# Fitting a nanobody to a Spiroplasma acyl carrier protein

How can a binder cover greasy side chains when charged ones lie all around them? This site on the acyl carrier protein of an unclassified Spiroplasma mixes leucine, isoleucine and alanine with lysine and glutamate, across both helices and loops. A partner must shield the nonpolar surface without stranding charges away from water.

Target sequence: MNWLAEIAKLLKEKKGIKVKISLETNFRNLGLDSLELMDLIILAEEEYKFRIPDNKLSDINTVQDLIIIIEEVVNSNS

Starting nanobody (VHH): QVQLQESGGGLVQAGGSLRLSCAVSGSYSDDVVFGWYRQAPGKQREFVASIALSGRTSYRDSVKGRFTISRDNAKNTVYLQMNSLKPEDTAVYYCNALEGYDLEEDEEYQYWGQGTQVTVSS

Structure prediction before any mutation:
């Protein structure tokens, strides 16, 4: 799964963001506050059928932070 | 635009160390993040480590404290120092360069190397 592309798709479609993003992009620099970031995460969890543990949510500041956590939870089968 | 060539893979015993190199050539933006990914037979490719031009690094939890990613600007080379190797680290390791995603054009600027095999015997 290409998670950068999927996150970019959600940002464009659900939040109206049209700028270039990179792995280093901080969500606050895209104009998302904490509630908007949580909304994005919930949308992704519902769309792609995964669940990020609550104790990992505060670790998410950049696009890369989110992707690393998604990959870990999606690829974990325990 | 970006060419990546890995080297340094091989066979090593558990507990050993190995250093992978990724020679980077071509043109890339200041937003690029270089990384290492790995894929074991029958498994999905997974993130290992990354380094931005700023020097910021990220690691998969299972390799933190054992692996170190670094970059030599003068040699335009990215390294992965792998210590305390375990049989579960056995995989083909791929160098990656990701410049970003253009939301307006729906285009991703990403490049992969050919891969280098790392085999850790028990």
């Amino acid at each position: 799964m290409n998670w950068l592309a999927e996150i970019a798709k959600l940002l464009k479609e659900k939040k109206g963001i049209k700028v270039k993003i990179s792995l280093e992009t901080n969500f606050r620099n895209l104009g998302l506050d904490s509630l908007e970031l949580m909304d994005l995460i919930i949308l992704a969890e519902e769309e792609y059928k995964f669940r990020i543990p609550d104790n990992k949510l505060s670790d998410i500041n950049t696009v890369q932070d989110l992707i690393i956590i998604i990959e870990e939870v999606v690829n974990s089968n325990s | 635009q970006v060419q990546l060539q890995e080297s340094g893979g091989g066979l090593v015993q558990a507990g050993g160390s190995l250093r992978l190199s990724c020679a980077v050539s071509g043109s890339y933006s200041d937003d690029v993040v270089f990384g290492w990914y790995r894929q074991a037979p029958g498994k999905q490719r997974e993130f290992v480590a990354s380094i931005a031009l700023s020097g910021r690094t990220s690691y998969r939890d299972s390799v933190k404290g054992r692996f170190t990613i670094s970059r030599d600007n003068a040699k335009n080379t990215v390294y992965l120092q792998m210590n305390s190797l375990k049989p579960e680290d056995t995989a083909v390791y791929y160098c990656n360069a990701l410049e970003g995603y253009d939301l307006e054009e729906d285009e991703e600027y990403q490049y992969w190397g050919q891969g280098t095999q790392v085999t850790v015997s028990s």

The structures and binding effects described here may be plausible, but all are computed, not measured. Residues are numbered sequentially along each chain, rather than by an antibody scheme. Each step changes the template, meaning the best design so far, and is compared with it.

## The middle of CDR3

Problem: Binder Y101 rests against target L4, A5 and A8, and its backbone hydrogen-bonds to that of target I21. What does Y101F, which removes the hydroxyl, do?

Solution: The variant is predicted to bind more weakly. F101 keeps the same partners, so the contacts do not explain the loss.

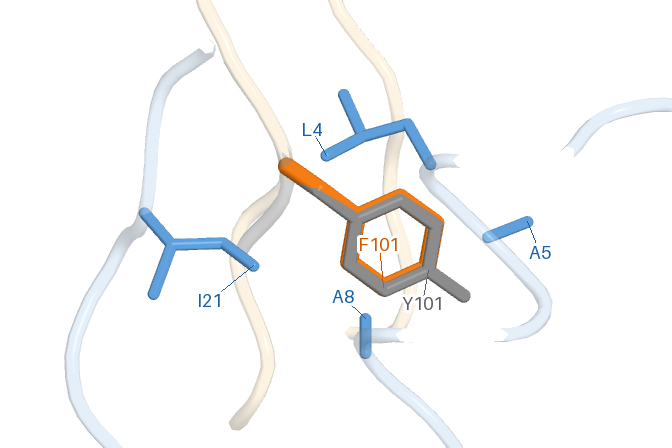
Y101F beside target L4, A5, A8 and I21, with the old side chain gray, the new one orange and target residues blue. Dashes in these pictures mark polar contacts in a single prediction; the text goes by what most predictions agree on, which may be fewer bonds.

Problem: Binder D102 only grazes target K20. How does the longer acid of D102E fare?

Solution: Predicted binding weakens. E102 packs against K20 and binder L103 gains target K9, but L103 loses target K18, V19 and its backbone hydrogen bond to K12. The extra length may shift the loop at its neighbor's expense.

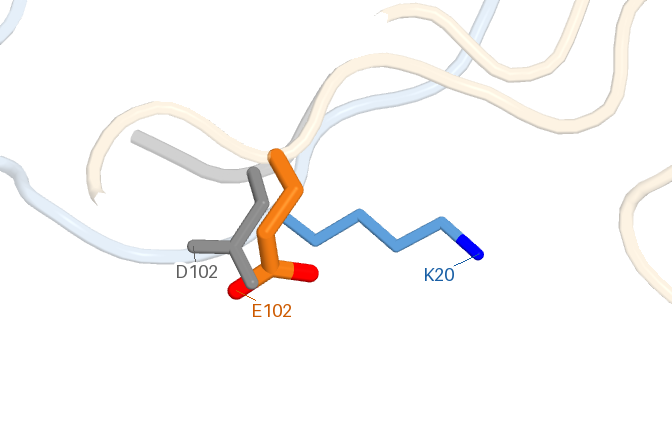
D102E with target K20.

## Lightly touching positions across the CDRs

Problem: In CDR2, binder R56 brushes target E24, T62, Q64 and D65. What follows from R56Y?

Solution: The design is predicted to bind much more weakly, and no reliable placement emerges. Arginine's positive charge probably suits this acidic patch in a way tyrosine cannot.

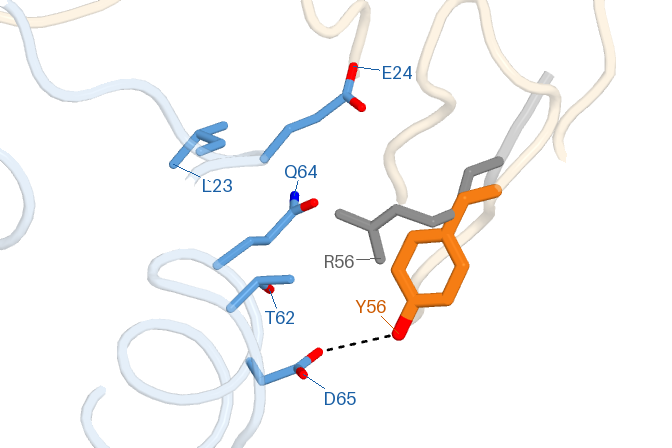
R56Y among target L23, E24, T62, Q64 and D65.

Problem: Binder G100, in CDR3, makes faint contact with target L4, I21 and S22. What happens when G100L adds a side chain?

Solution: Predicted binding is far weaker, with the complex left uncertain. Leucine may not fit, or the loop may need a backbone shape that favors glycine.

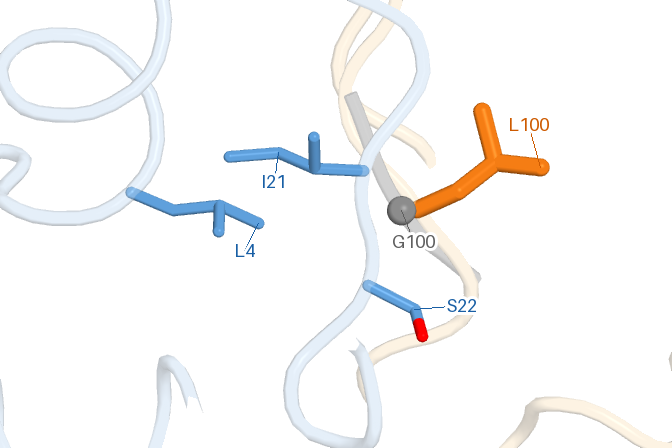
G100L near target L4, I21 and S22.

Problem: In CDR1, binder D31 lies against target S22. How does D31H compare?

Solution: It is predicted to bind more weakly. H31 merely skims S22 and E24, suggesting that the ring sits less snugly than the small acid.

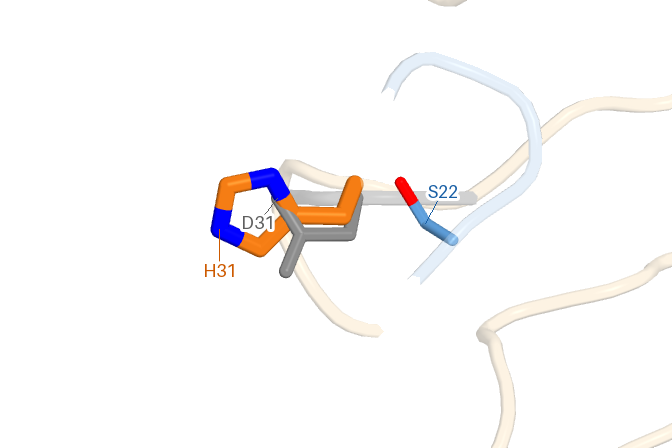
D31H with target S22.

## CDR3 along the target's first helix

Problem: Binder Y101 still covers target L4, A5 and A8 and pairs with the I21 backbone. What is the effect of the smaller, polar side chain in Y101N?

Solution: Weaker binding is predicted, and the model settles on no trustworthy arrangement. Asparagine probably cannot cover this nonpolar patch as an aromatic ring does.

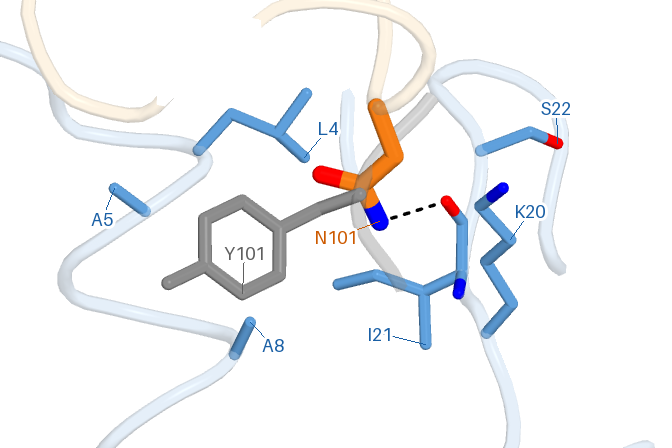
Y101N beside target L4, A5, A8, K20, I21 and S22.

Problem: Binder E108, in CDR3, hydrogen-bonds to target N2 and leans on L4. What comes of E108W?

Solution: This variant is also predicted to bind more weakly. Its position on the target is unclear, but the large, rigid indole may be hard to accommodate.

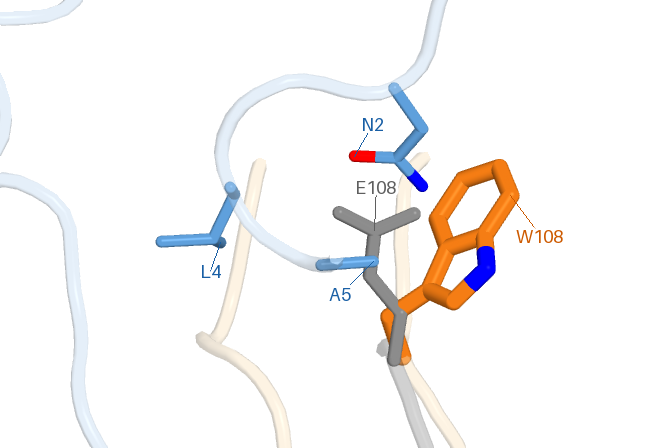
E108W near target N2, L4 and A5.

Problem: Binder L103 touches target A8, I17, K18 and V19, with a backbone hydrogen bond to K12. What does shortening it through L103V do?

Solution: The design is predicted to bind more tightly, and L103V enters the template. V103 gives up I17, V19 and the hydrogen bond, but packs against A8, K9, K12 and K18, while binder E104 gains contact with K18. Compact valine may nestle better among the lysines' hydrocarbon stems.

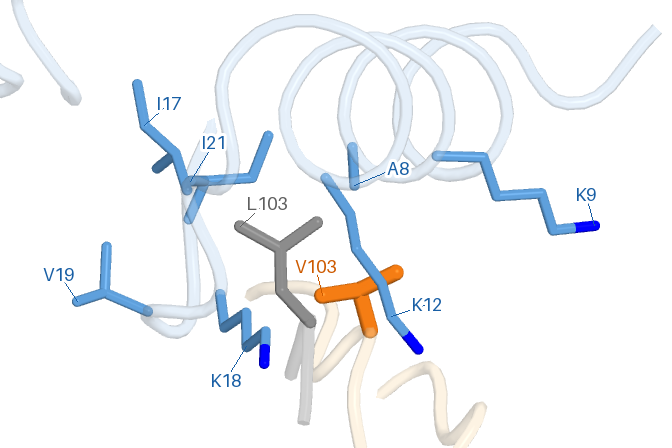
L103V amid target A8, K9, K12, I17, K18, V19 and I21.

Problem: With V103 in place, binder Y101 retains its contacts with target L4, A5, A8 and I21. How does Y101F behave here?

Solution: Predicted binding is about the same, so tyrosine stays. The contacts are preserved, and the hydroxyl appears dispensable in this setting.

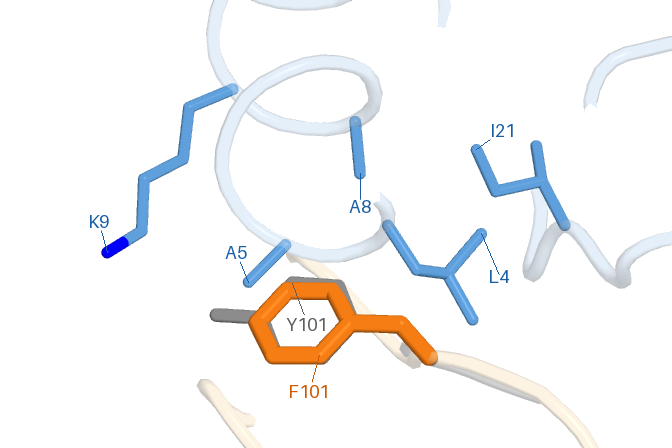
Y101F with target L4, A5, A8, K9 and I21.

Problem: Binder D106, also in CDR3, scarcely reaches target K9. What is the result of D106W?

Solution: It is predicted to bind far more weakly, and no dependable complex is found. An acid near lysines may help without close contact, or tryptophan may disturb the loop.

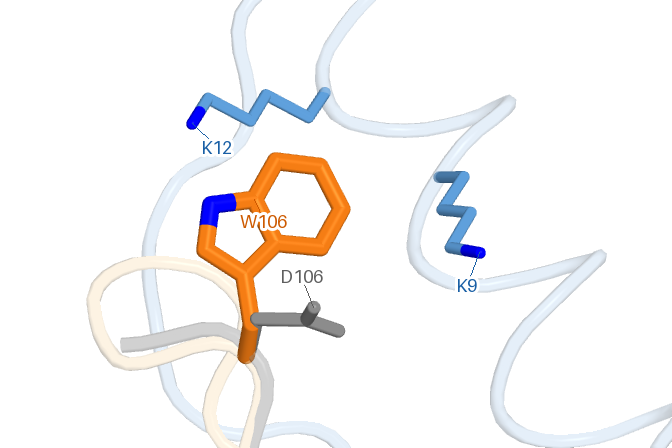
D106W near target K9 and K12.

## The base of CDR3

Problem: Binder L98 sits against target L4 and L23. What happens with the smaller, more polar L98T?

Solution: Predicted binding hardly moves, and the template is unchanged. T98 keeps L23 but loses L4, suggesting that this leucine pairing is not essential.

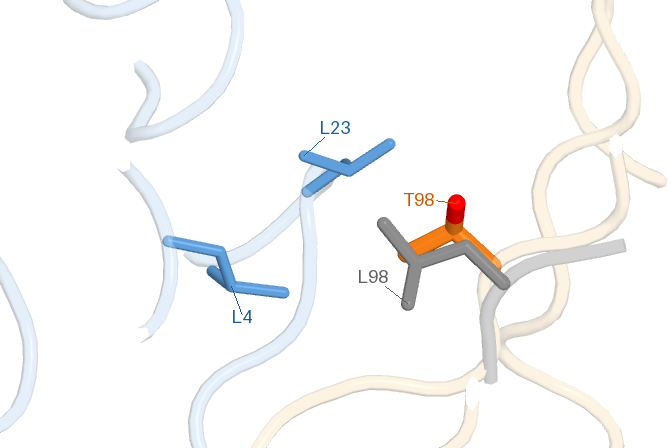
L98T with target L4 and L23.

Problem: Binder L98 therefore still touches target L4 and L23. What about introducing a charge with L98D?

Solution: This design is predicted to bind more tightly, and L98D is carried forward. D98 retains only L23, while binder E99 gains a backbone hydrogen bond to target K20. Since threonine brings no such gain, aspartate's charge or shape, rather than smallness alone, may reposition the loop.

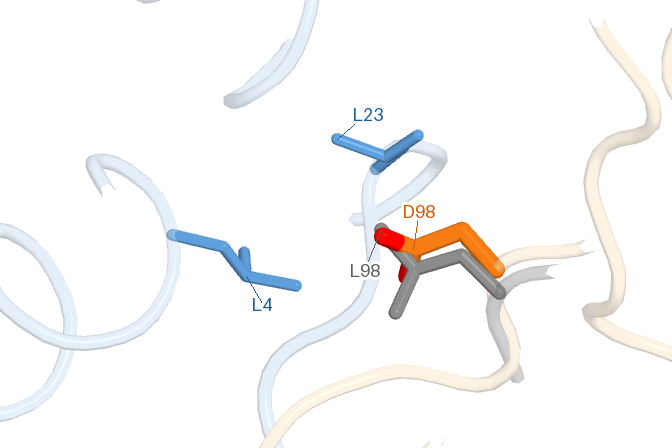
L98D with target L4 and L23.

## CDR3 beside the target's lysines and N terminus

Problem: The template now carries D98 and V103, and binder Y101 still meets target L4, A5, A8 and I21. What does Y101F do in this background?

Solution: Binding is predicted to be essentially unchanged, and Y101 remains. F101 holds those contacts and also reaches target K9. The ring seems to matter more than the hydroxyl.

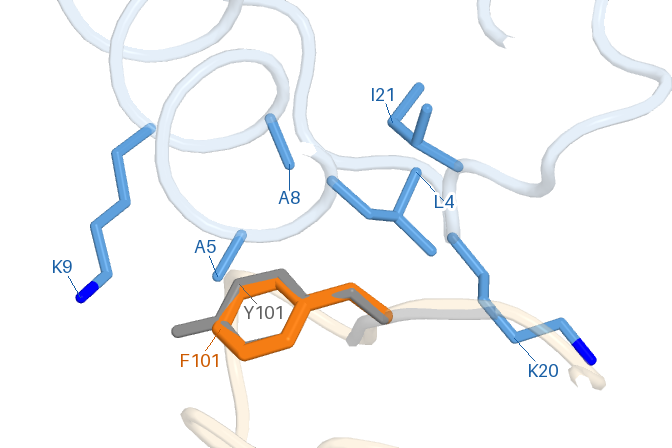
Y101F beside target L4, A5, A8, K9, K20 and I21.

Problem: Binder D102 remains in slight contact with target K20. How does the uncharged D102T fare?

Solution: It is predicted to bind more weakly. T102 just brushes target K18 and K20, and binder V103 loses its packing on K18. Both replacements tried here cost the neighboring residue contacts, so aspartate may help shape the loop.

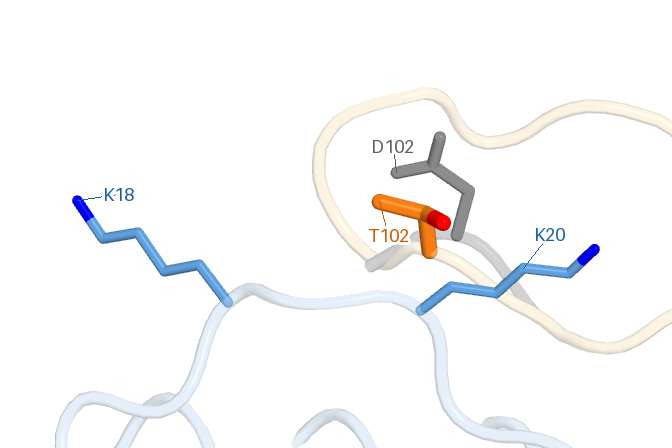
D102T near target K18 and K20.

Problem: Binder E108 hydrogen-bonds to target N2. What follows from the nonpolar E108L?

Solution: Tighter binding is predicted, and E108L joins the template. L108 packs against N2, binder Q110 now hydrogen-bonds to N2, and binder E104 forms a salt bridge with target K12. Leucine, smaller and more flexible than tryptophan, may let the surrounding loop settle into these contacts.

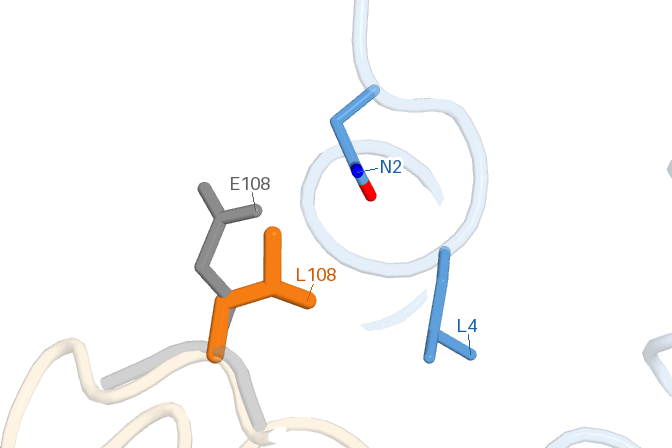
E108L with target N2 and L4.

## The rim of the interface

Problem: Binder S54, in CDR2, hydrogen-bonds to target E24 in the starting design but only grazes it in this template. What does S54A do?

Solution: Predicted binding stays level, and serine is kept. A54 has no lasting target contact, so the hydroxyl probably contributes little by this point.

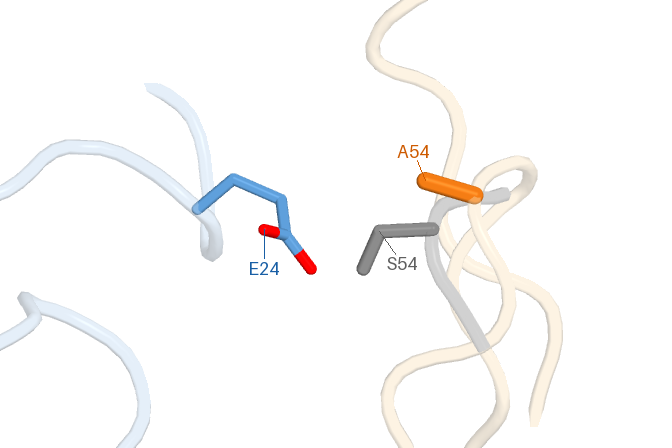
S54A near target E24.

Problem: Binder E107, in CDR3, has no persistent contact with the target. What is the effect of E107D?

Solution: The variant is predicted to bind about as tightly as the template, which keeps E107. D107 likewise finds no partner, consistent with a position where the acid's length matters little.

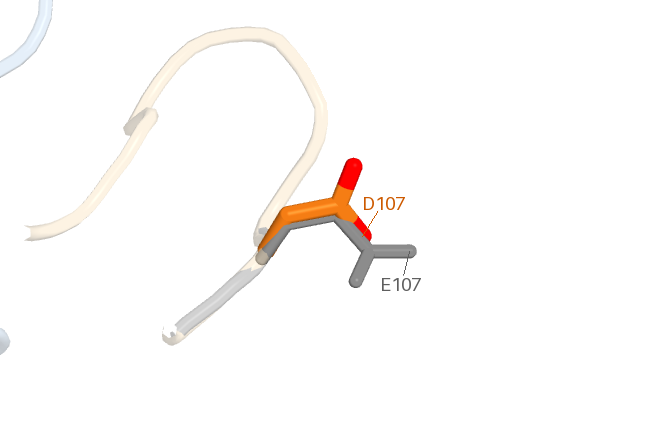
E107D, with no target residue close enough to be drawn.

## The whole interface

The best design combines L98D, L103V and E108L. It is predicted to bind much more tightly than the starting nanobody, with a confidently modelled interface.

Final sequence: QVQLQESGGGLVQAGGSLRLSCAVSGSYSDDVVFGWYRQAPGKQREFVASIALSGRTSYRDSVKGRFTISRDNAKNTVYLQMNSLKPEDTAVYYCNADEGYDVEEDELYQYWGQGTQVTVSS

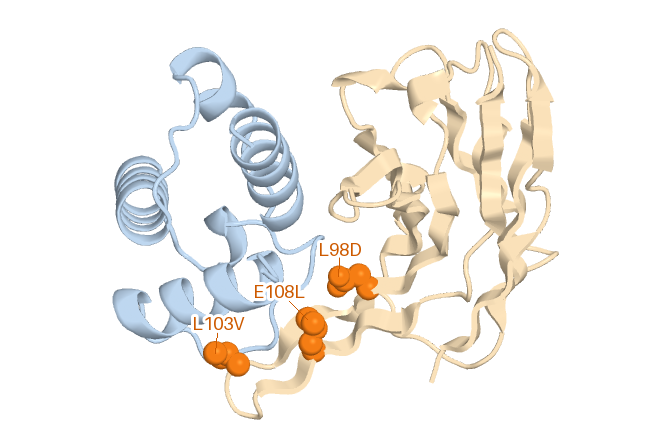
The final complex, with the target pale blue, the binder pale orange and the side chains that differ from the start as orange spheres.

## What this target wants

Along the target's first helix, the predictions favor an aromatic ring at binder 101, covering L4, A5, A8 and K9 while its backbone pairs with I21. Phenylalanine matches tyrosine only in the later templates. They also favor compact valine at 103, leucine at 108 against target N2, aspartate at 98 beside target L23, and retaining G100 and D102.

Complementary charges surround this core in the model. Binder D31, E104 and D61 form salt bridges with target K20, K12 and K56 respectively, although D61 also lies near the like-charged E72. Binder R56 pairs with target E24. Further support comes from binder V33 on target L23 and E24, F47 on I68, and S50 hydrogen-bonding to Q64, though changes at these supporting positions are untested. Binder positions 54 and 107 tolerate the modest changes tried.

The predictions argue against bulky replacements at binder 56, 100, 106 and 108, histidine at 31, asparagine at 101, and glutamate or threonine at 102. Light contact does not make a residue expendable: replacing R56, G100 or D106 causes the largest predicted losses.